The target is the regulatory protein MarR from an unclassified member of the Bacillota.

Target sequence: MERPKHLGARVRVLAQNIKQAFDRKLTALGLTTQQSFVLRYLYEHSEEKVYPKDIEKRFDLTHPTVSGLIQRLEAKDFVVCEPDDDDHRCKRIRMTQKAETCQQEIFRHILSTERILTAGMSPEEVETFLRLLSLANDNLCAELQKEELEQ

Starting binder: MTEEEAEEEALVAAYFFLVVLADDDDDDDDDDEERRLLIKMLIAYFKSVAEEVRSIRRFRRFRSQ

Backbone model:
């Protein structure tokens, strides 16, 4: 009789190792996860004027929470707060070159991680791996839905 | 937004998903507020990226006809 393969534990360990590698990269860049979310938003909207209210709306956050995030980003030289020409009491928020470089480094790390994960696999093996992962997930999701309906 | 940009944002969002939601199942009271904040930010970010990706995939499907 074949032993159980411990698939659930193996998936969890892999996910935690990917997380650990990404956390280490953010730490090396001097970023917390919260700061990274805000910087990513600014990076995606670099062609626009961005104000604290935009961040409040985007993330459904309170003004004090956003004010604190911005202050910490400014203290680390990731953003600059400038008076706005349209409303002299409003401060627009811009990324520094330091922050833009960090966003590029984060994406390069993500691409490198994807390459490392598939190292030693043929293209066919990668496609099979993806299909089998999806199948396993779909099987368990279907079982969970069935259990909810019986309750 | 181009297809490549949308795929980049989807991949970035997936990694942020891992950071926030693949934590140990440790419900430590010391960081509950920070974790709630991170989950809220992730949900907002993920919904926006998912909508952009769906829009591009619908456009691709029409063009492939």
């Amino acid at each position: 009789m074949e032993r159980p393969k411990h698939l659930g534990a193996r998936v969890r360990v892999l996910a935690q190792n990917i997380k650990q590698a990404f956390d280490r990269k953010l730490t090396a860049l001097g970023l917390t996860t919260q700061q990274s979310f805000v910087l990513r938003y600014l990076y995606e909207h670099s062609e626009e004027k961005v104000y604290p209210k935009d961040i409040e709306k985007r993330f459904d956050l309170t003004h004090p929470t956003v004010s604190g995030l911005i202050q910490r980003l400014e203290a680390k030289d990731f953003v600059v707060c400038e008076p706005d020409d349209d409303d002299h009491r409003c401060k627009r928020i811009r990324m520094t070159q330091k922050a833009e470089t960090c966003q590029q480094e984060i994406f390069r790390h993500i691409l490198s991680t994807e390459r490392i994960l598939t190292a030693g696999m043929s293209p066919e093996e990668v496609e099979t791996f993806l299909r089998l992962l999806s199948l396993a997930n779909d099987n368990l999701c279907a079982e969970l839905q069935k259990e909810e309906l019986e309750q | 937004m181009t297809e490549e940009e949308a795929e980049e944002e989807a991949l970035v969002a997936a990694y942020f998903f891992l950071v926030v939601l693949a934590d140990d199942d440790d419900d430590d009271d010391d960081d509950d507020e920070e974790r709630r904040l991170l989950i809220k930010m992730l949900i907002a970010y993920f919904k926006s990226v998912a909508e952009e990706v769906r829009s591009i995939r619908r456009f691709r499907r029409f063009r492939s006809q």

All structures and binding effects here are computed rather than measured, so they may be mistaken.

## Mutant 1

What does L11M/Y15I, in the binder's first helix, do to the starting design?

Result: Predicted affinity is lower, and the starting design remains the parent sequence. Neither version can be placed reliably on the target, so contacts cannot explain the difference.

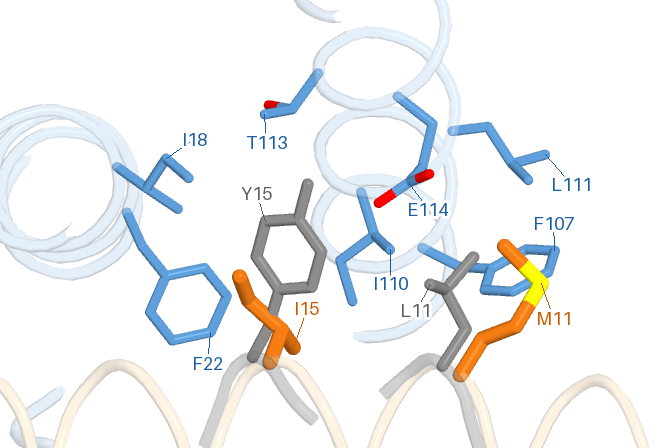
L11M/Y15I is shown near target F22, I110 and E114, with old side chains gray, new ones orange and target residues blue. Dashes in these pictures mark polar contacts in a single prediction; some don't hold up in repeat predictions, and the text doesn't count them.

## Mutant 2

What if V19L/A22V enlarges two nonpolar side chains, in the first helix and the following loop?

Result: The mutant ranks higher and becomes the parent sequence. A defined binding mode emerges: binder L19 rests against target F22, D23 and T33, while binder V22 meets target A15, Q16 and K19, making a backbone hydrogen bond to the last. Added nonpolar surface may help seat the binder, though neither substitution is tested alone.

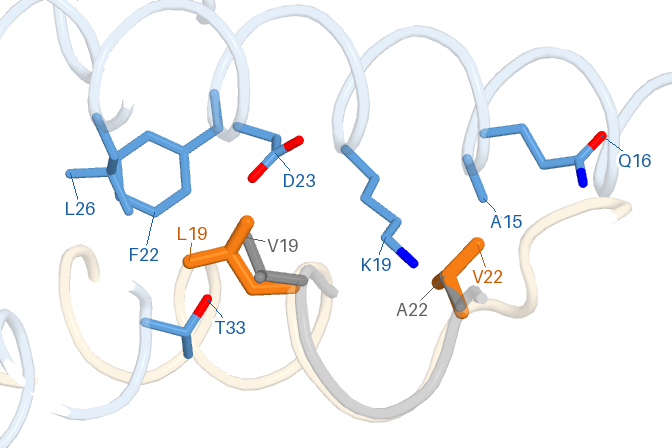
V19L/A22V is shown with target A15, K19, F22 and T33.

## Mutant 3

How does leucine serve in both the first helix and the loop, in F16L/V22L?

Result: Predicted affinity is lower, so both substitutions are dropped. Binder position 16 keeps target F37 but loses S36 and R40, and position 22 loses target Q16. Leucine apparently fits at least one site less well, despite being hydrophobic.

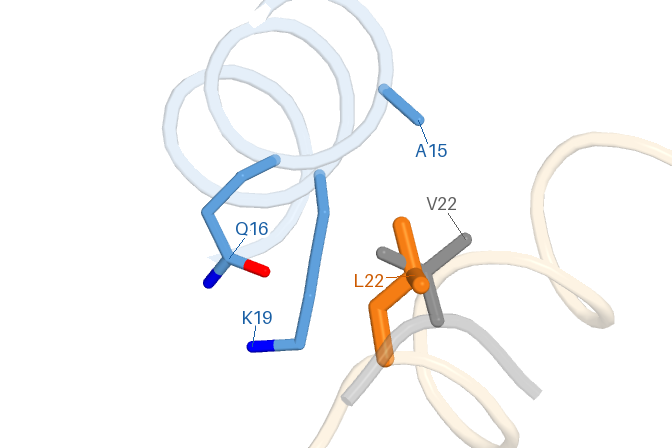
V22L is shown beside target A15, Q16 and K19.

## Mutant 4

What follows from E8K/L37A/L38Y, which alters both helices?

Result: This mutant ranks far lower and is set aside. In the parent, binder E8 forms a salt bridge with target R40, L37 touches target L61, and L38 meets target T33 and Q34. The mutant has no dependable placement, leaving the effects of charge and size unresolved.

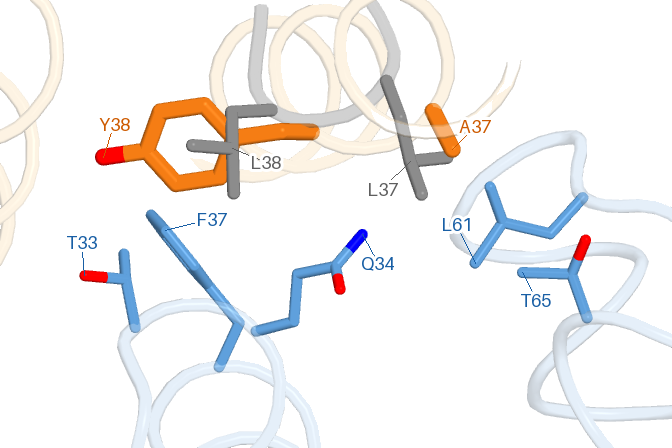
L37A/L38Y is shown near target T33, Q34 and L61.

## Mutant 5

Where does E34H/L38I/S48Y, confined to the second helix, rank?

Result: It ranks lower, and the parent stays. Before substitution, binder E34 grazes target Q34, L38 lies against target T33 and Q34, and S48 hydrogen-bonds to target R58. Afterward the binding mode is too uncertain to identify a cause.

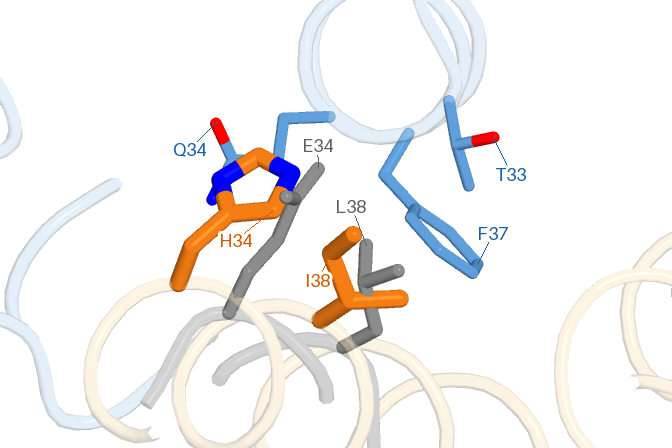
E34H/L38I is shown with target T33, Q34 and F37.

## Mutant 6

What happens when L38N/F59E makes the second helix more polar?

Result: Predicted affinity is higher, and both substitutions carry forward. Binder N38 still touches target T33 and now hydrogen-bonds to Q34, suggesting that an amide suits these polar neighbors. Binder position 59 has no lasting target contact either way, although it may contribute.

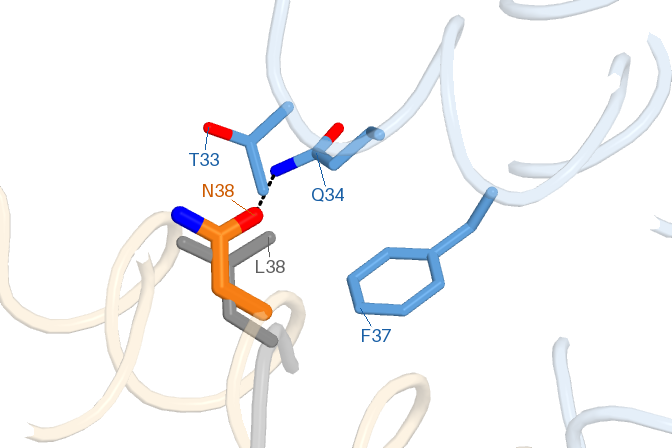
L38N is shown beside target T33, Q34 and F37.

## Mutant 7

How does a charge reversal combine with two tryptophans in E9K/M41W/Y45W?

Result: The combination ranks lower and is discarded. In the second helix, binder W41 gains target V38 and I55 but gives up Q34. Binder position 9 loses its salt bridge to target R40, and position 45 its hydrogen bond to target E44. The extra hydrophobic contact may not repay these polar losses.

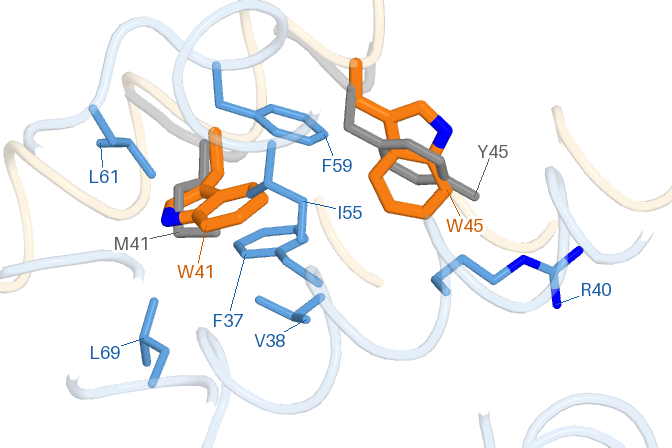
M41W/Y45W is shown among target F37, R40, F59 and L61.

## Mutant 8

Does E8K/L11M/L37E shift the ranking?

Result: Predicted affinity is essentially unchanged, and the parent is retained. Binder K8 loses the salt bridge to target R40 and M11 loses target E114, while E37 gains a hydrogen bond to target Q34. These changes may offset one another or each matter little.

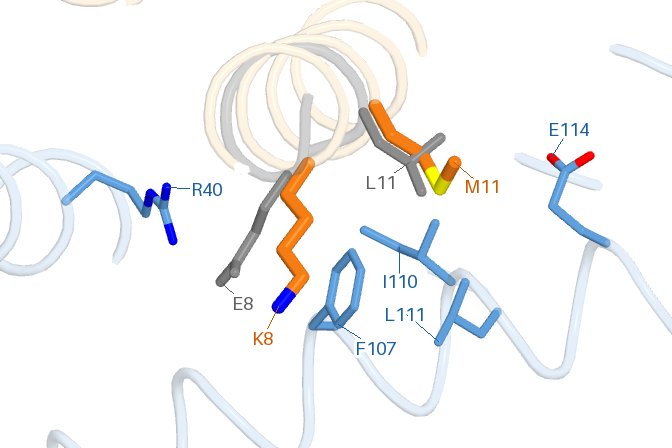
E8K/L11M is shown near target R40, F107, I110 and E114.

## Mutant 9

What comes of changing both helices and the loop with F16Y/D24V/A44H?

Result: The mutant ranks about level and is not adopted. Binder Y16 adds a hydrogen bond to target S36, and H44 adds a backbone hydrogen bond to target R58 and contact with D60. Binder V24 loses the salt bridge to target K19, possibly canceling those gains.

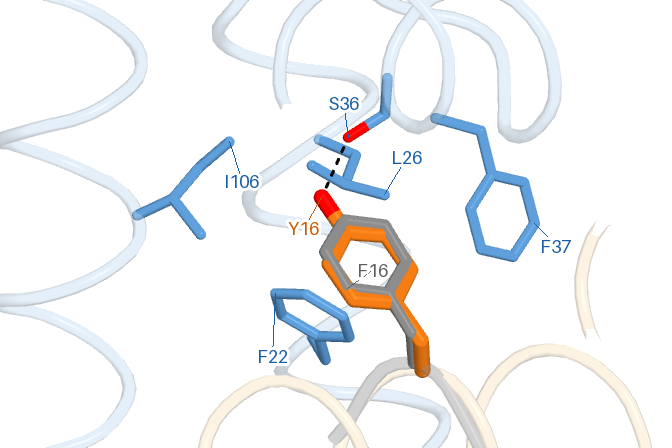
F16Y is shown with target F22, S36 and F37.

## Mutant 10

How does D24S/D25P/A44N fare, with fewer acidic residues in the loop?

Result: Predicted affinity holds steady, so the parent continues. Binder S24 cannot form the salt bridge to target K19, but P25 settles against target Q16 and N44 hydrogen-bonds to the backbone of target F59. Again, that salt bridge appears replaceable.

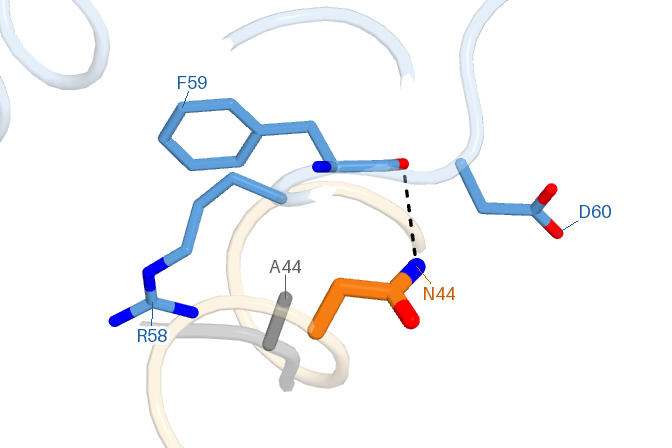
A44N is shown beside target R58, F59 and D60.

## Mutant 11

What is the effect of A10E/L18I/D31S, in the first helix and loop?

Result: It ranks higher, giving a new parent sequence. Isoleucine at binder position 18 keeps contact with target I18 and adds K19, perhaps because its branching fits beside the lysine's hydrocarbon stem. Binder positions 10 and 31 make no persistent target contact, but indirect contributions remain possible.

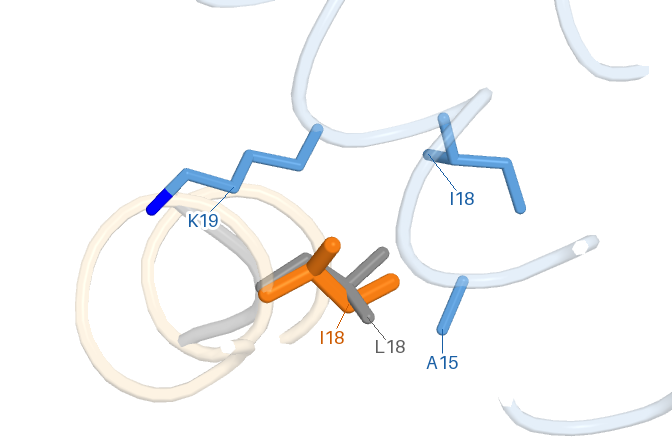
Binder L18I is shown with target A15, I18 and K19.

## Mutant 12

Does it matter if A14D/D26S moves a negative charge from the loop to the first helix?

Result: The ranking is about the same, and the parent stands. Binder position 14 has no stable target contact in either form, and S26 gains only a glancing touch on target K19 and D23, consistent with peripheral roles.

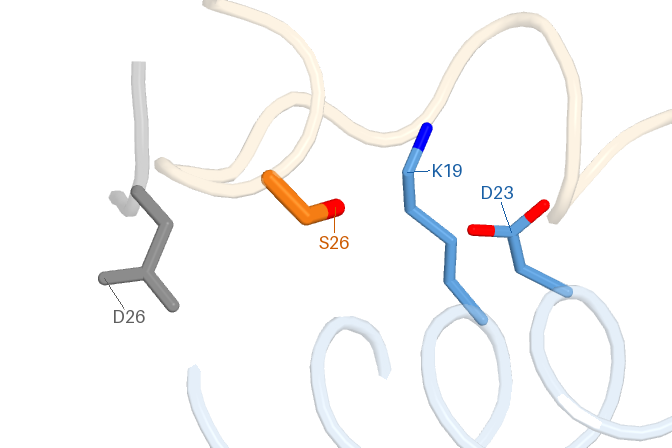
D26S is shown near target K19 and D23.

## Mutant 13

How does the first helix respond to V12L/I18F/V20T?

Result: Predicted affinity is lower, and none of the substitutions is kept. Although binder F18 gains target A15, L12 loses target F107 and I110, and T20 loses target F37. Binder L19 also forfeits its backbone hydrogen bond to target K19, suggesting that the helix sits differently.

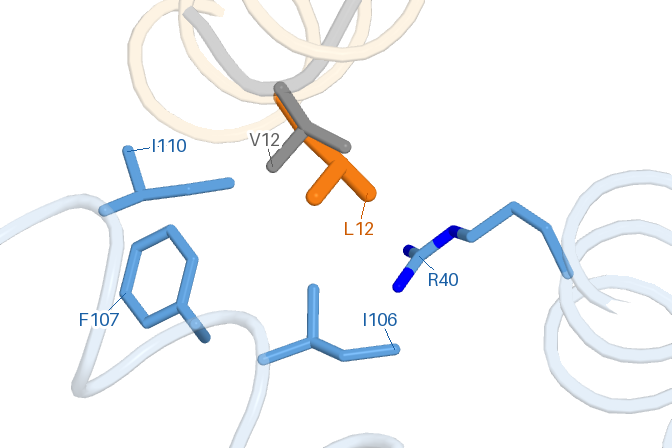
V12L is shown among target R40, F107 and I110.

## Mutant 14

What should we expect from Y15W/I18Q/L37Y?

Result: The mutant ranks far lower, leaving the parent in place. Binder Y15 ordinarily nestles among target I18, F22, I110 and T113 and hydrogen-bonds to E114, while binder I18 and L37 supply further packing. Tryptophan may fit that site poorly, but with no reliable binding mode, any of the substitutions could be responsible.

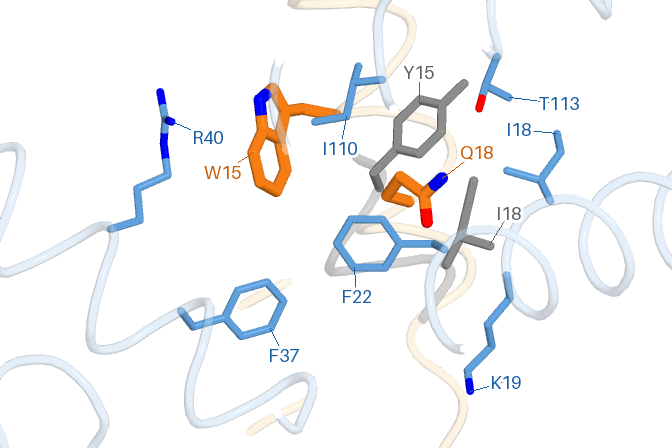
Binder Y15W/I18Q is shown with target I18, K19, F22 and I110.

## Mutant 15

What happens when L42R/S48D adds charges to the second helix?

Result: Predicted affinity is far lower, and the pair is rejected. In the parent, binder L42 leans on target F37 and S48 brushes target R58. The mutant's placement is uncertain, but putting a charge beside hydrophobic target F37 is a plausible cost.

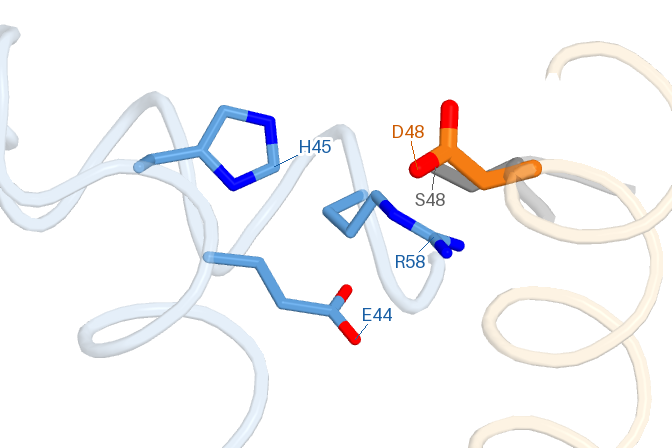
S48D is shown near target E44, H45 and R58.

## Mutant 16

How does E9P/V12E/F16Q, all in the first helix, compare?

Result: It ranks far lower and goes no further. No clear binding mode survives. Binder E9 in the parent pairs with target R40, V12 covers target F107 and I110, and F16 meets target F22 and F37. Polar replacements probably suit these hydrophobic surfaces poorly, and proline may distort the helix.

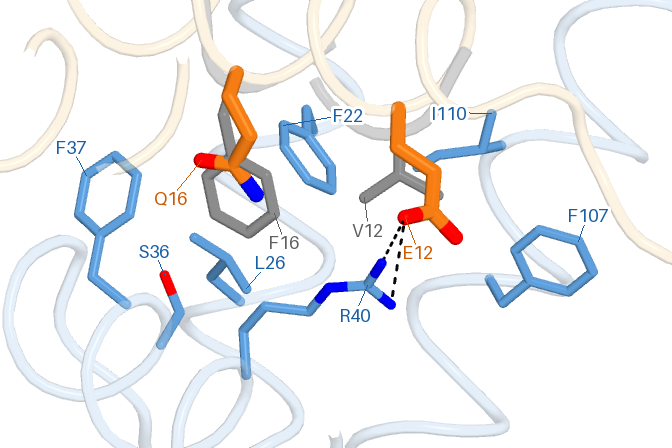
V12E/F16Q is shown with target F22, F37, F107 and I110.

## Mutant 17

What does E9M/S48G/I56F do across the two helices?

Result: Predicted affinity is higher, and all three substitutions are kept. Binder M9 gives up a salt bridge to target R40 but rests against target E44 without glutamate's like charge. Binder E8 now pairs with target R40, and binder Y45 hydrogen-bonds to target E44. Relieved repulsion may help, although mutants containing E9K or E9P also remove that charge and rank lower. Binder G48 only skims target R58 and binder F56 has no steady partner, yet neither can be ruled out.

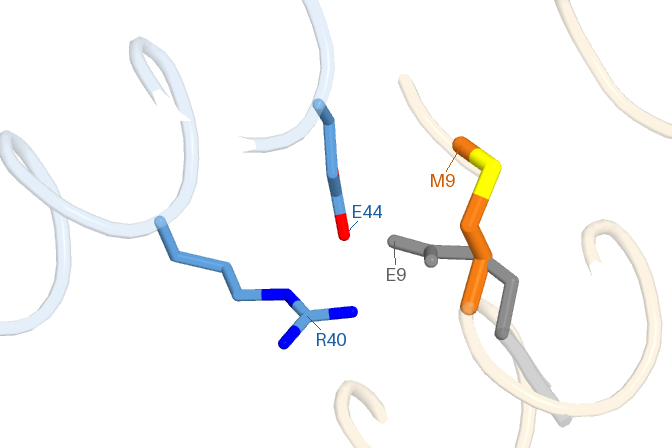
E9M is shown beside target R40 and E44.

## What the target favors

Mutant 17 is the best design overall, with far higher predicted affinity than the start and a confidently modelled interface.

Final binder: MTEEEAEEMELVAAYFFILVLVDDDDDDDDSDEERRLNIKMLIAYFKGVAEEVRSFRRERRFRSQ

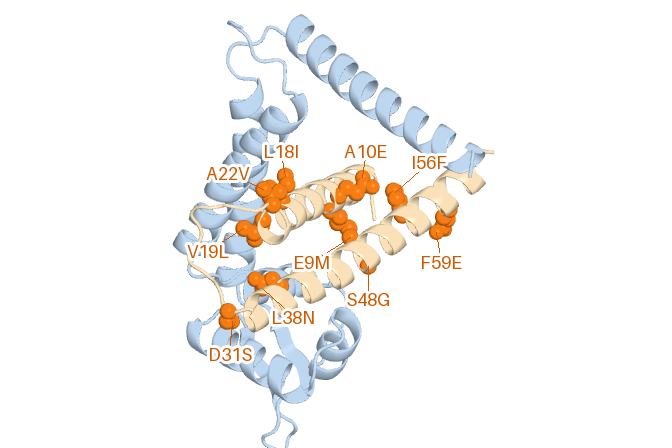
The final complex shows the target in pale blue and the binder in pale orange, with side chains that differ from the start as orange spheres.

The predictions favor a hydrophobic face on the binder's first helix. Binder L11, V12, Y15, F16, I18, L19 and V20 cover the surface around target I18, F22, F37, F107 and I110. Aromatic rings appear to suit binder positions 15 and 16, and branched aliphatic side chains the others. In the loop, binder V22 extends this contact to target A15, Q16 and K19.

On the second helix, the favored arrangement puts binder M41, L42 and Y45 around target F37. Polar partners complete the fit: binder Y15 with target E114, N38 with target Q34, Y45 with target E44, and E8 with target R40. Uncharged binder M9 also sits beside target E44.

Because the substitutions come in groups, individual preferences remain inferences. Salt bridges from binder positions 8 and 24 appear negotiable. The predictions argue against adding bulk indiscriminately at positions 12, 15, 41 and 45, placing proline within the first helix, or putting charged or strongly polar side chains at positions 12, 16, 18 and 42.